User: This site on an SRPBCC domain-containing protein from Nocardioides mixes nonpolar side chains with charges and backbone groups, mostly on loops. How can a binder cover the greasy parts without depriving the polar ones of partners?

Target: MDLSPIVVEQVVPVGPDAAFTAFTRDLGAWWDPRLTPDPATYTGVDLDPEVGGEVAMRHGDERFVWGRVSAWEPGVRYAQSFTLALDRAHPTSLEVTFAAEEGGTRVRLTHGGWTAENGHRRGTFGEWGLLLGRYAQHVAGAAG

Starting minibinder: SRALERALENLKEYMRQASPLISEEAWRRLEELEEAVAGAPGGEIAALKKVERKLAELREALGPVNASFILRPLIVINYMEQQAEKRQ

Predicted structure:
Amino acid sequence: MDLSPIVVEQVVPVGPDAAFTAFTRDLGAWWDPRLTPDPATYTGVDLDPEVGGEVAMRHGDERFVWGRVSAWEPGVRYAQSFTLALDRAHPTSLEVTFAAEEGGTRVRLTHGGWTAENGHRRGTFGEWGLLLGRYAQHVAGAAG
Amino acid sequence: SRALERALENLKEYMRQASPLISEEAWRRLEELEEAVAGAPGGEIAALKKVERKLAELREALGPVNASFILRPLIVINYMEQQAEKRQ
């Protein structure tokens, strides 16, 4: 059983502070509605911007909590627990780092915390590259 | 629920598109999953747990086929389980 983290990267054409803000504040705008409980009623993501804050999908007047903020370091690092499509008793983790480089910011997303209890679900998370691509398109559109 | 039925139809479409790779066992597991979904109209936790078990059996039967097809219905099932737990 492969329990190693899933890692994807994008370079976006903005500085680390803007990349961090777009990843976190705009999460609901670039997230793929098909990867939610109900695309027809999805209206965004509420992210409470502090350690311990809830990360929840909005569906009409209902909220679906799928994470809690575990790191809030503007322009450097965002992390949260991650339970979308997972048993809440055995959460995984999502970590996103932002590193300045020529031409913009290298954004690295790591989905880790795979254990014997949740590792059977690891293979279902094959869409992170496409999701980070949506984020990158969102950033490029806003930068224009 | 409509969201679960839609997710199941999307899963069926993915399987049809991959049909040369889909075993008869996987098609049989899909039929069992459809039966379980039809048997869960009220969203009771026990019925949803059965749907989840049937989805896991289908995932196992898919073998070399990319299991990411499973993520979308699994999101819906886990959401519905959370809602059912709140009602208890």

Reply: The 88-residue binder approaches mainly through helix 4. All structures and shifts in binding discussed here are computed, with no measurement to confirm them. Each design is compared with the baseline, the best so far. Substituted residues are the binder's, and their contact partners are the target's.

User: Do tyrosine 79 to leucine and glutamate 85 to methionine leave the target bound more firmly? On helix 4, Tyr79 rests against Pro37 and Phe64, and Glu85 pairs with Arg88.

Reply: No, much less firmly, as modelled. Leu79 keeps both partners, but Met85 has no lasting contact. Losing the ring, the salt bridge or both could explain it.

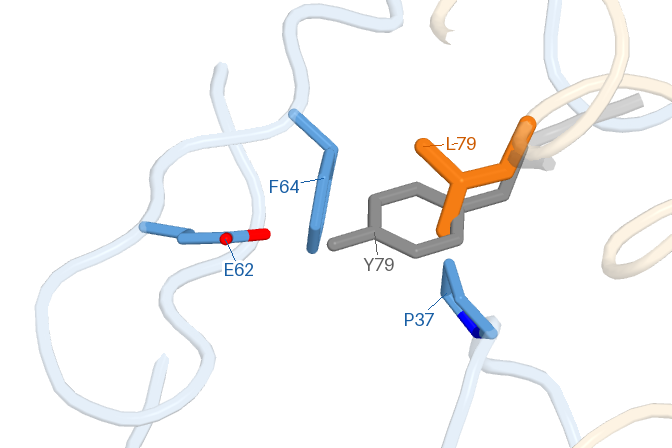
Tyrosine 79 (gray) to leucine (orange), with target Pro37, Glu62 and Phe64 (blue). These views use one predicted model apiece and draw its polar contacts as dashes; the text counts only contacts that most of the models share.

User: Estimate the effect of leucine 71 to phenylalanine, isoleucine 75 to glutamate and glutamate 85 to serine. Leu71 contacts Leu35, Thr124 and Phe125; Ile75 sits among Leu35, Thr36, Pro37 and Leu84.

Reply: They likely impair binding severely. The modelled placement is too uncertain to assign contacts, but burying a carboxylate in that largely nonpolar patch is plausibly costly.

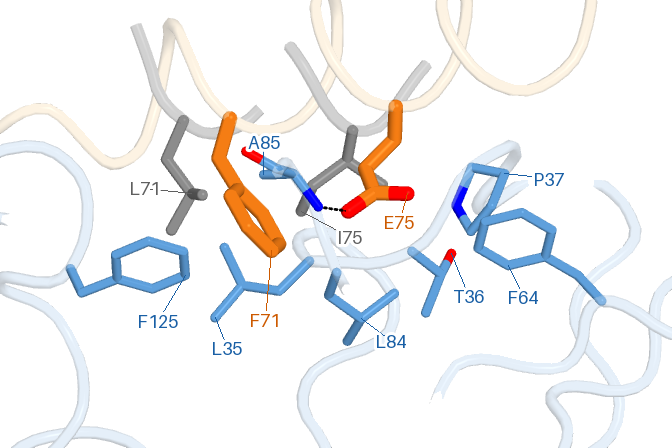
Isoleucine 75 to glutamate and leucine 71 to phenylalanine, with target Leu35, Leu84 and Phe125.

User: Do alanine 67 to threonine, arginine 72 to lysine and isoleucine 75 to methionine improve or worsen binding? Loop residue Ala67 grazes Gly123 and Thr124; Arg72 contacts Arg34 and Leu35 and pairs with Glu127.

Reply: They are predicted to worsen it. Thr67 meets Thr124 and Met75 adds Ala85, but Lys72 loses the salt bridge. That loss, or methionine's flexibility, may outweigh the gains.

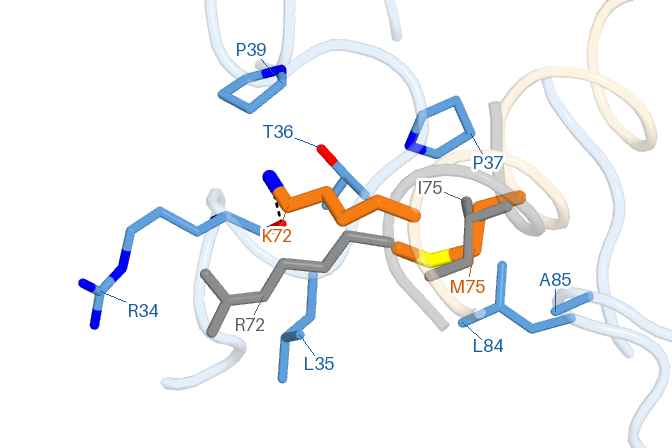
Isoleucine 75 to methionine and arginine 72 to lysine, with target Arg34, Leu35 and Ala85.

User: Give a verdict on asparagine 78 to serine with tyrosine 79 to phenylalanine. Asn78 touches Ala85 and hydrogen-bonds to the Leu86 backbone.

Reply: Tighter, by prediction, so both enter the baseline. Ser78 bonds to the Ala85 backbone, Phe79 adds Glu62 to Pro37 and Phe64, and binder Gln82 bonds to the Val65 backbone. The trimmer side chains may seat the helix better, though neither can be credited alone.

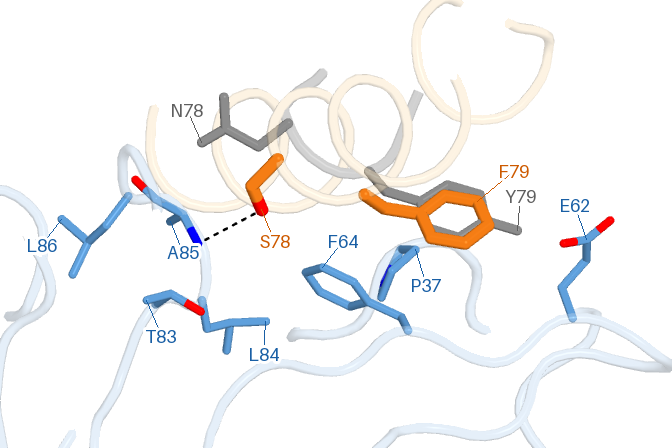
Asparagine 78 to serine and tyrosine 79 to phenylalanine, with target Pro37, Phe64 and Ala85.

User: Is the target held more firmly with arginine 59 to isoleucine, leucine 71 to phenylalanine and phenylalanine 79 to lysine? Arg59, on helix 3, skims His120, Gly123 and Thr124; Leu71 now leans on Phe125.

Reply: No, far less firmly in the model. Phe71 reaches more nonpolar residues and Lys79 pairs with Glu62, but Ile59 is disengaged and binder Ser78 loses Ala85. Bulk at 71 or charge at 79 may unseat the helix.

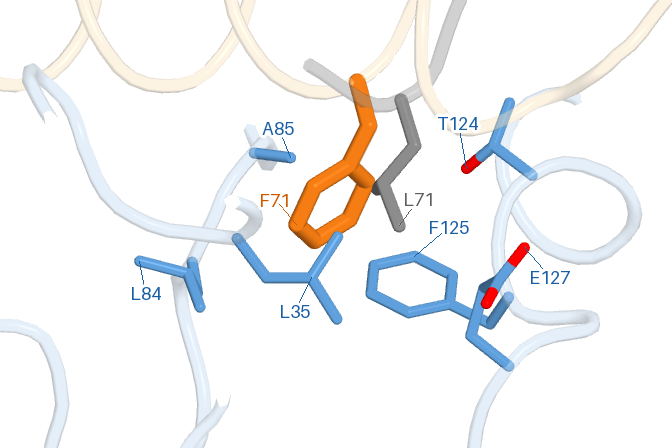
Leucine 71 to phenylalanine, with target Leu35, Leu84, Ala85 and Phe125.

User: What is your estimate for tryptophan 27 to phenylalanine, leucine 71 to lysine and phenylalanine 79 to tyrosine? Trp27, on helix 2, has no stable target partner.

Reply: They likely impair binding. Lys71 bonds to the Thr124 backbone and pairs with Glu127, but Tyr79 loses Glu62 and binder Ser78 again loses Ala85. Lysine's new bonds may not repay the cost of shedding water.

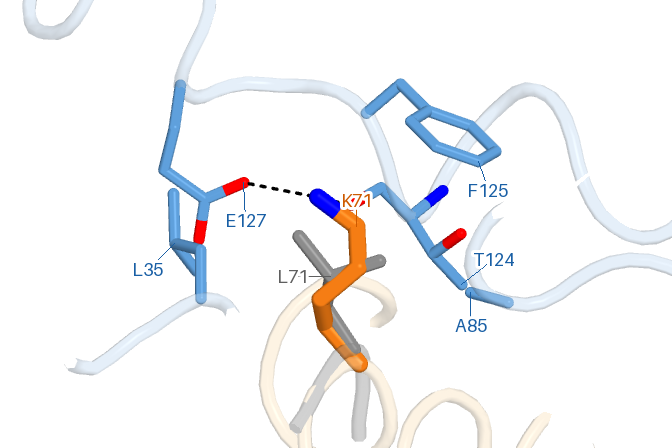
Leucine 71 to lysine, with target Thr124, Phe125 and Glu127.

User: Do arginine 72 to glutamine and serine 78 to asparagine help or hurt? Arg72 currently lies against Arg34, and Ser78 holds Ala85.

Reply: They are expected to hurt. Gln72 bonds to the Thr36 backbone and Asn78 returns to Leu86, while binder Lys86 loses its bond to the target's Arg63 backbone. The longer side chain at 78 may shift the helix's end.

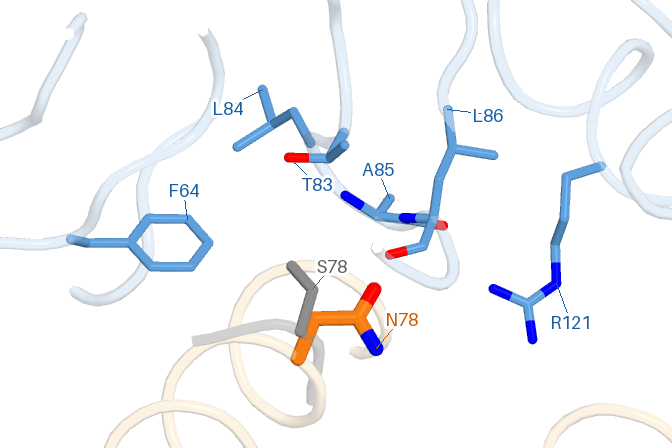
Serine 78 to asparagine, with target Ala85 and Leu86.

User: Tighter, looser or the same with leucine 71 to arginine and isoleucine 75 to valine? Leu71 touches Phe125, and Ile75 spans the Leu35 and Leu84 loops.

Reply: Much looser, as computed. Arg71 pairs with Glu127 and touches Leu35 but leaves Phe125; Val75 no longer reaches Leu35. A salt bridge seems a poor exchange for this nonpolar packing.

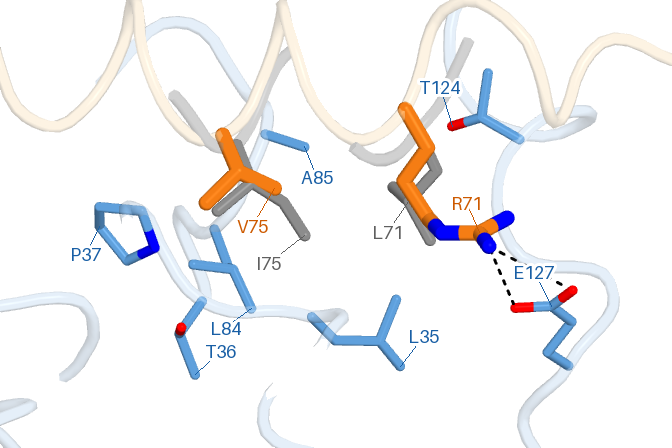
Isoleucine 75 to valine and leucine 71 to arginine, with target Leu35 and Glu127.

User: I'm curious whether glutamate 52 to tyrosine, isoleucine 70 to methionine and leucine 71 to methionine give a firmer hold. Glu52, on helix 3, pairs with Arg121; Ile70 contacts Thr124.

Reply: No, the predicted hold is weaker. Tyr52 hydrogen-bonds to His120 and Arg121, and Met71 adds Ala85 and Thr124, but Met70 only brushes Thr124. The lost charge pair or the floppier side chains may be responsible.

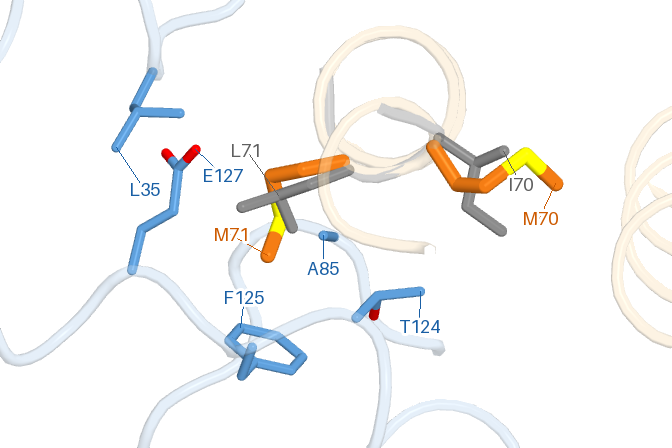
Leucine 71 and isoleucine 70 to methionine, with target Ala85, Thr124 and Phe125.

User: Estimate binding after valine 76 to leucine, phenylalanine 79 to histidine and glutamine 83 to leucine. Val76 shares Pro37 with Phe79, and Gln83 hydrogen-bonds to Glu62.

Reply: Likely greatly impaired. Leu76 keeps Pro37, but His79 loses Glu62, Leu83 cannot make the hydrogen bond, and binder Gln82 releases Val65. The grip on that target strand apparently suffers.

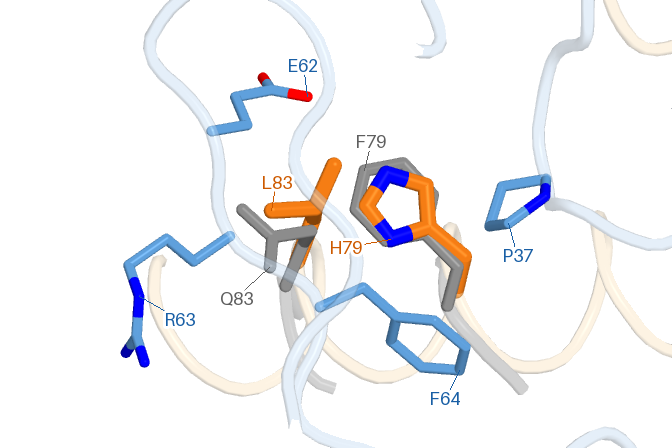
Phenylalanine 79 to histidine and glutamine 83 to leucine, with target Pro37, Glu62 and Phe64.

User: Does binding improve or worsen with arginine 6 to methionine, phenylalanine 79 to valine and lysine 86 to proline? Arg6, on helix 1, pairs with Asp38; Lys86 bonds to the target's Arg63 backbone.

Reply: It worsens sharply in the prediction. Both interactions vanish, as does binder Glu85's salt bridge, though Val79 retains Pro37 and Phe64. Valine offers less surface than a ring, and proline may distort the helix's end.

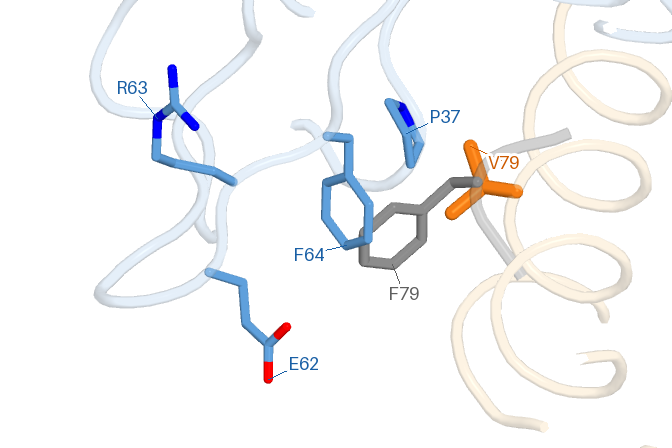
Phenylalanine 79 to valine, with target Pro37, Glu62 and Phe64.

User: Your verdict on alanine 3 to valine? Ala3, on helix 1, touches Asp38.

Reply: Tighter, as modelled, and Val3 joins the baseline. It still touches Asp38, and binder Gln83 gains a bond to the target's Arg63 backbone. The larger side chain may fit this edge more snugly.

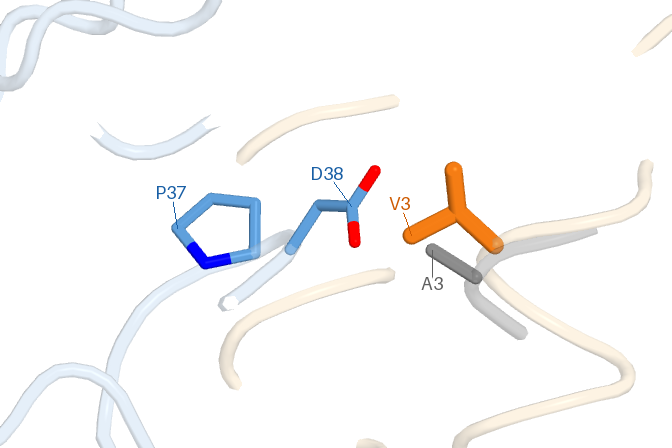
Alanine 3 to valine, with target Pro37 and Asp38.

User: Is binding firmer with glycine 63 to arginine and alanine 67 to serine? Gly63, on helix 3, has no persistent partner; Ala67 skims Gly123 and Thr124.

Reply: No, it is predicted to be far weaker. Neither new side chain adds a contact, while binder Arg72 gains bonds to the Thr36 and Pro37 backbones. The contacts do not explain the drop.

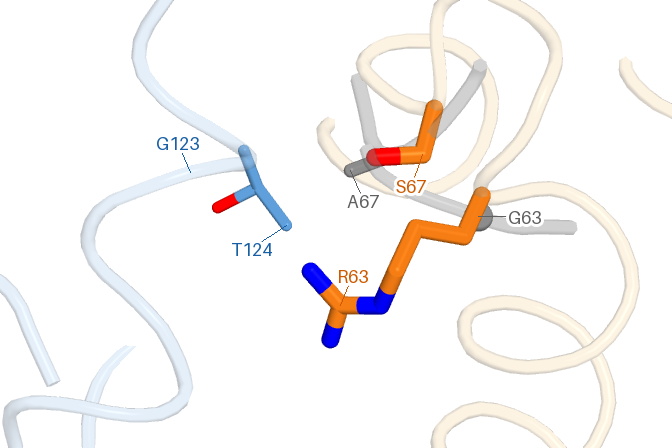
Alanine 67 to serine and glycine 63 to arginine, with target Gly123 and Thr124.

User: What do you expect from valine 3 to glycine, alanine 67 to isoleucine and serine 68 to leucine? Val3 meets Asp38; the other two graze Gly123 and Thr124.

Reply: They likely impair binding. Gly3 and Ile67 lack stable contacts, and Leu68 only brushes Glu127. Despite gains elsewhere, giving up valine's packing may cost more.

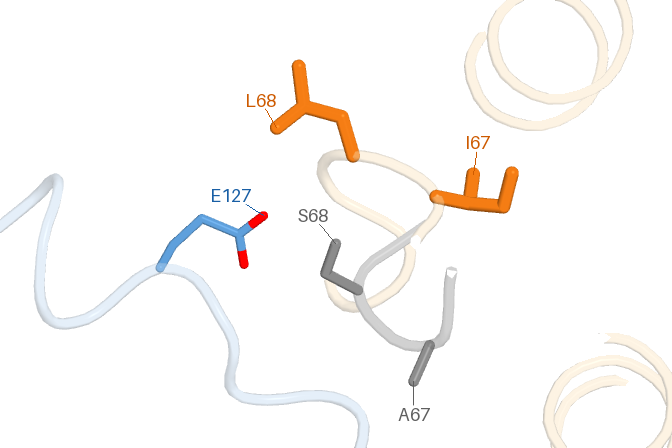
Serine 68 to leucine and alanine 67 to isoleucine, with target Glu127 and the old binder overlaid on the new pose.

User: Do alanine 67 to phenylalanine, isoleucine 70 to valine and glutamate 85 to alanine improve or worsen things? The first two lie by Thr124, and Glu85 pairs with Arg88.

Reply: They worsen computed binding. Phe67 settles against Gly123 and Thr124, and Val70 keeps Thr124, but Ala85 hardly reaches Arg88. The missing salt bridge is a plausible cause.

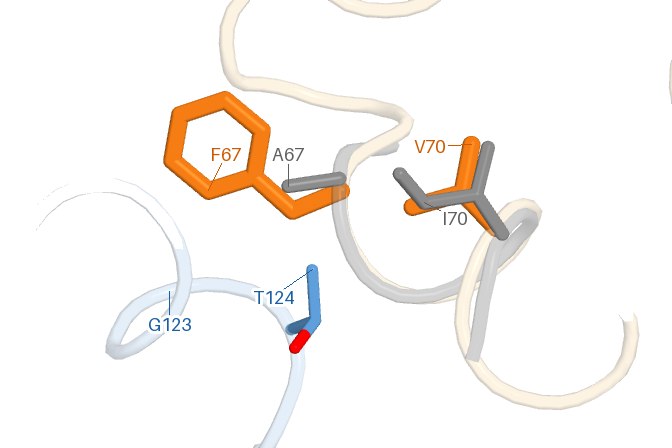
Alanine 67 to phenylalanine and isoleucine 70 to valine, with target Gly123 and Thr124.

User: Give a verdict on arginine 72 to glutamine with phenylalanine 79 to asparagine. Arg72 now touches Pro39; Phe79 covers Pro37, Glu62 and Phe64.

Reply: Looser, by prediction. Gln72 bonds to the Thr36 backbone, but Asn79 keeps only Phe64, and binder Ser78 and Gln82 lose their backbone partners. A small amide probably cannot replace the ring.

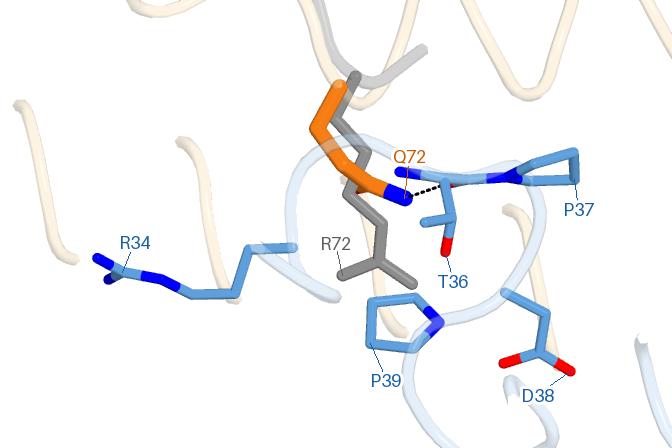
Arginine 72 to glutamine, with target Thr36 and Pro39.

User: Does glycine 63 to arginine alone, at a position without a lasting contact, hold the target more firmly?

Reply: No, far less firmly in the model. The arginine finds no stable partner either, so the contacts leave this penalty unexplained.

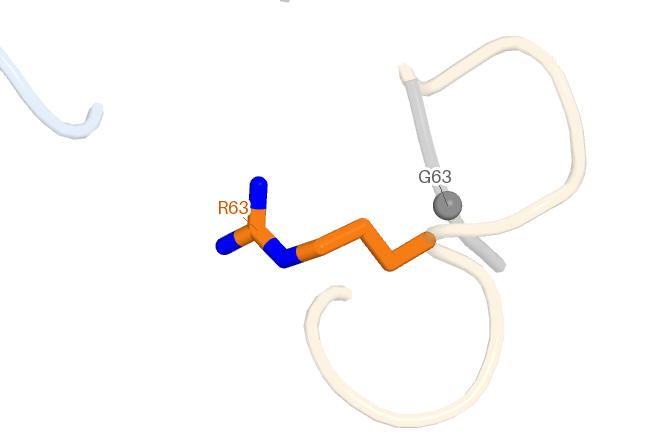
Glycine 63 to arginine, with no target residue near enough to draw.

User: Estimate the effect of alanine 7 to glycine, glycine 63 to arginine and leucine 71 to isoleucine. Ala7, on helix 1, is unengaged like Gly63; Leu71 rests on Phe125.

Reply: They likely improve binding, and all three enter the baseline. Ile71 contacts Thr124 and Phe125, while binder Arg63 hydrogen-bonds to His120 and, through its backbone, Arg121. Binder Asn10 gains bonds to Pro37 and Asp38, Val3 moves to Glu62, and Glu52 loses its salt bridge. Since the arginine alone fares badly, its companions may reseat the binder so it can engage.

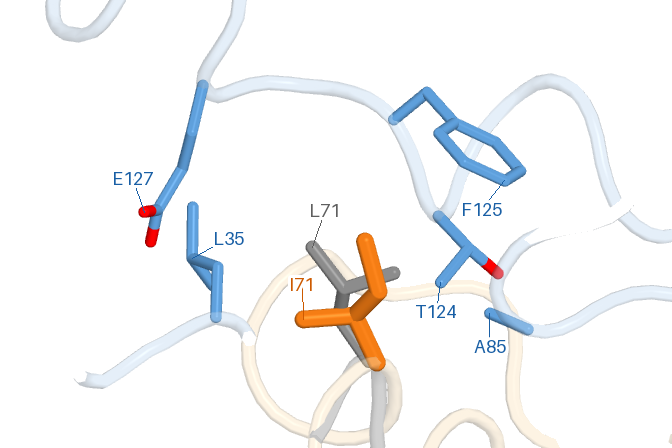
Leucine 71 to isoleucine, with target Thr124 and Phe125.

User: Can you tell me whether asparagine 66 to phenylalanine improves or worsens binding? This loop residue touches Gly123 and bonds to the Thr124 backbone.

Reply: It worsens predicted binding. Phe66 only skims His120, Gly123 and Thr124, and binder Arg63 loses its His120 hydrogen bond. The spot seems to suit an amide, whose bond a phenyl ring cannot supply.

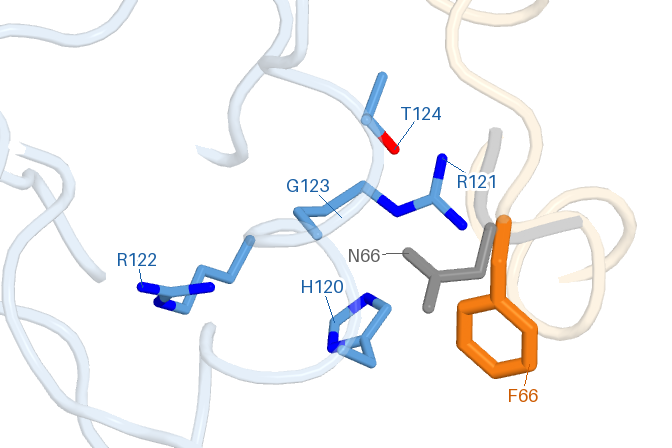
Asparagine 66 to phenylalanine, with target His120, Gly123 and Thr124.

User: Which design is best overall?

Reply: The one carrying Val3, Gly7, Arg63, Ile71, Ser78 and Phe79. It is predicted to bind far better than the start, with a confidently modelled interface.

Its sequence: SRVLERGLENLKEYMRQASPLISEEAWRRLEELEEAVAGAPGGEIAALKKVERKLAELREALRPVNASFIIRPLIVISFMEQQAEKRQ

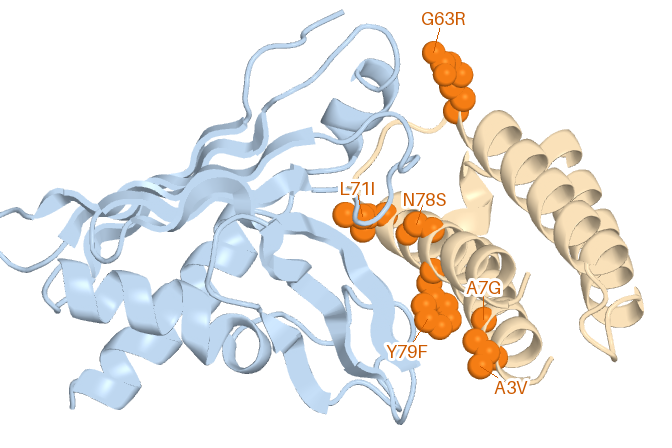
The final complex, with the target pale blue, the binder pale orange and side chains differing from the start as orange spheres.

User: What does this target want from a binder?

Reply: The predictions favor a nonpolar face on helix 4: Ile71 against target Thr124 and Phe125, Ile75 between Leu35 and Leu84, and Phe79 over Pro37 and Phe64, supported by binder Ile70, Leu74 and Val76.

Around that face, they favor neutral polar side chains that bond to target backbone, namely Asn66, Ser78, Gln82 and Gln83, and matched charges, with binder Arg6 facing Asp38 and Glu85 facing Arg88. Valine is preferred to alanine at 3, while arginine at 63 is favored only alongside Gly7 and Ile71.

They disfavor designs with charge at 71, 75 or 79, a ring or methionine at 71, a shorter or floppier residue at 75, a smaller one at 79, or phenylalanine at 66. Most of these substitutions come in groups, so their individual effects remain inferences.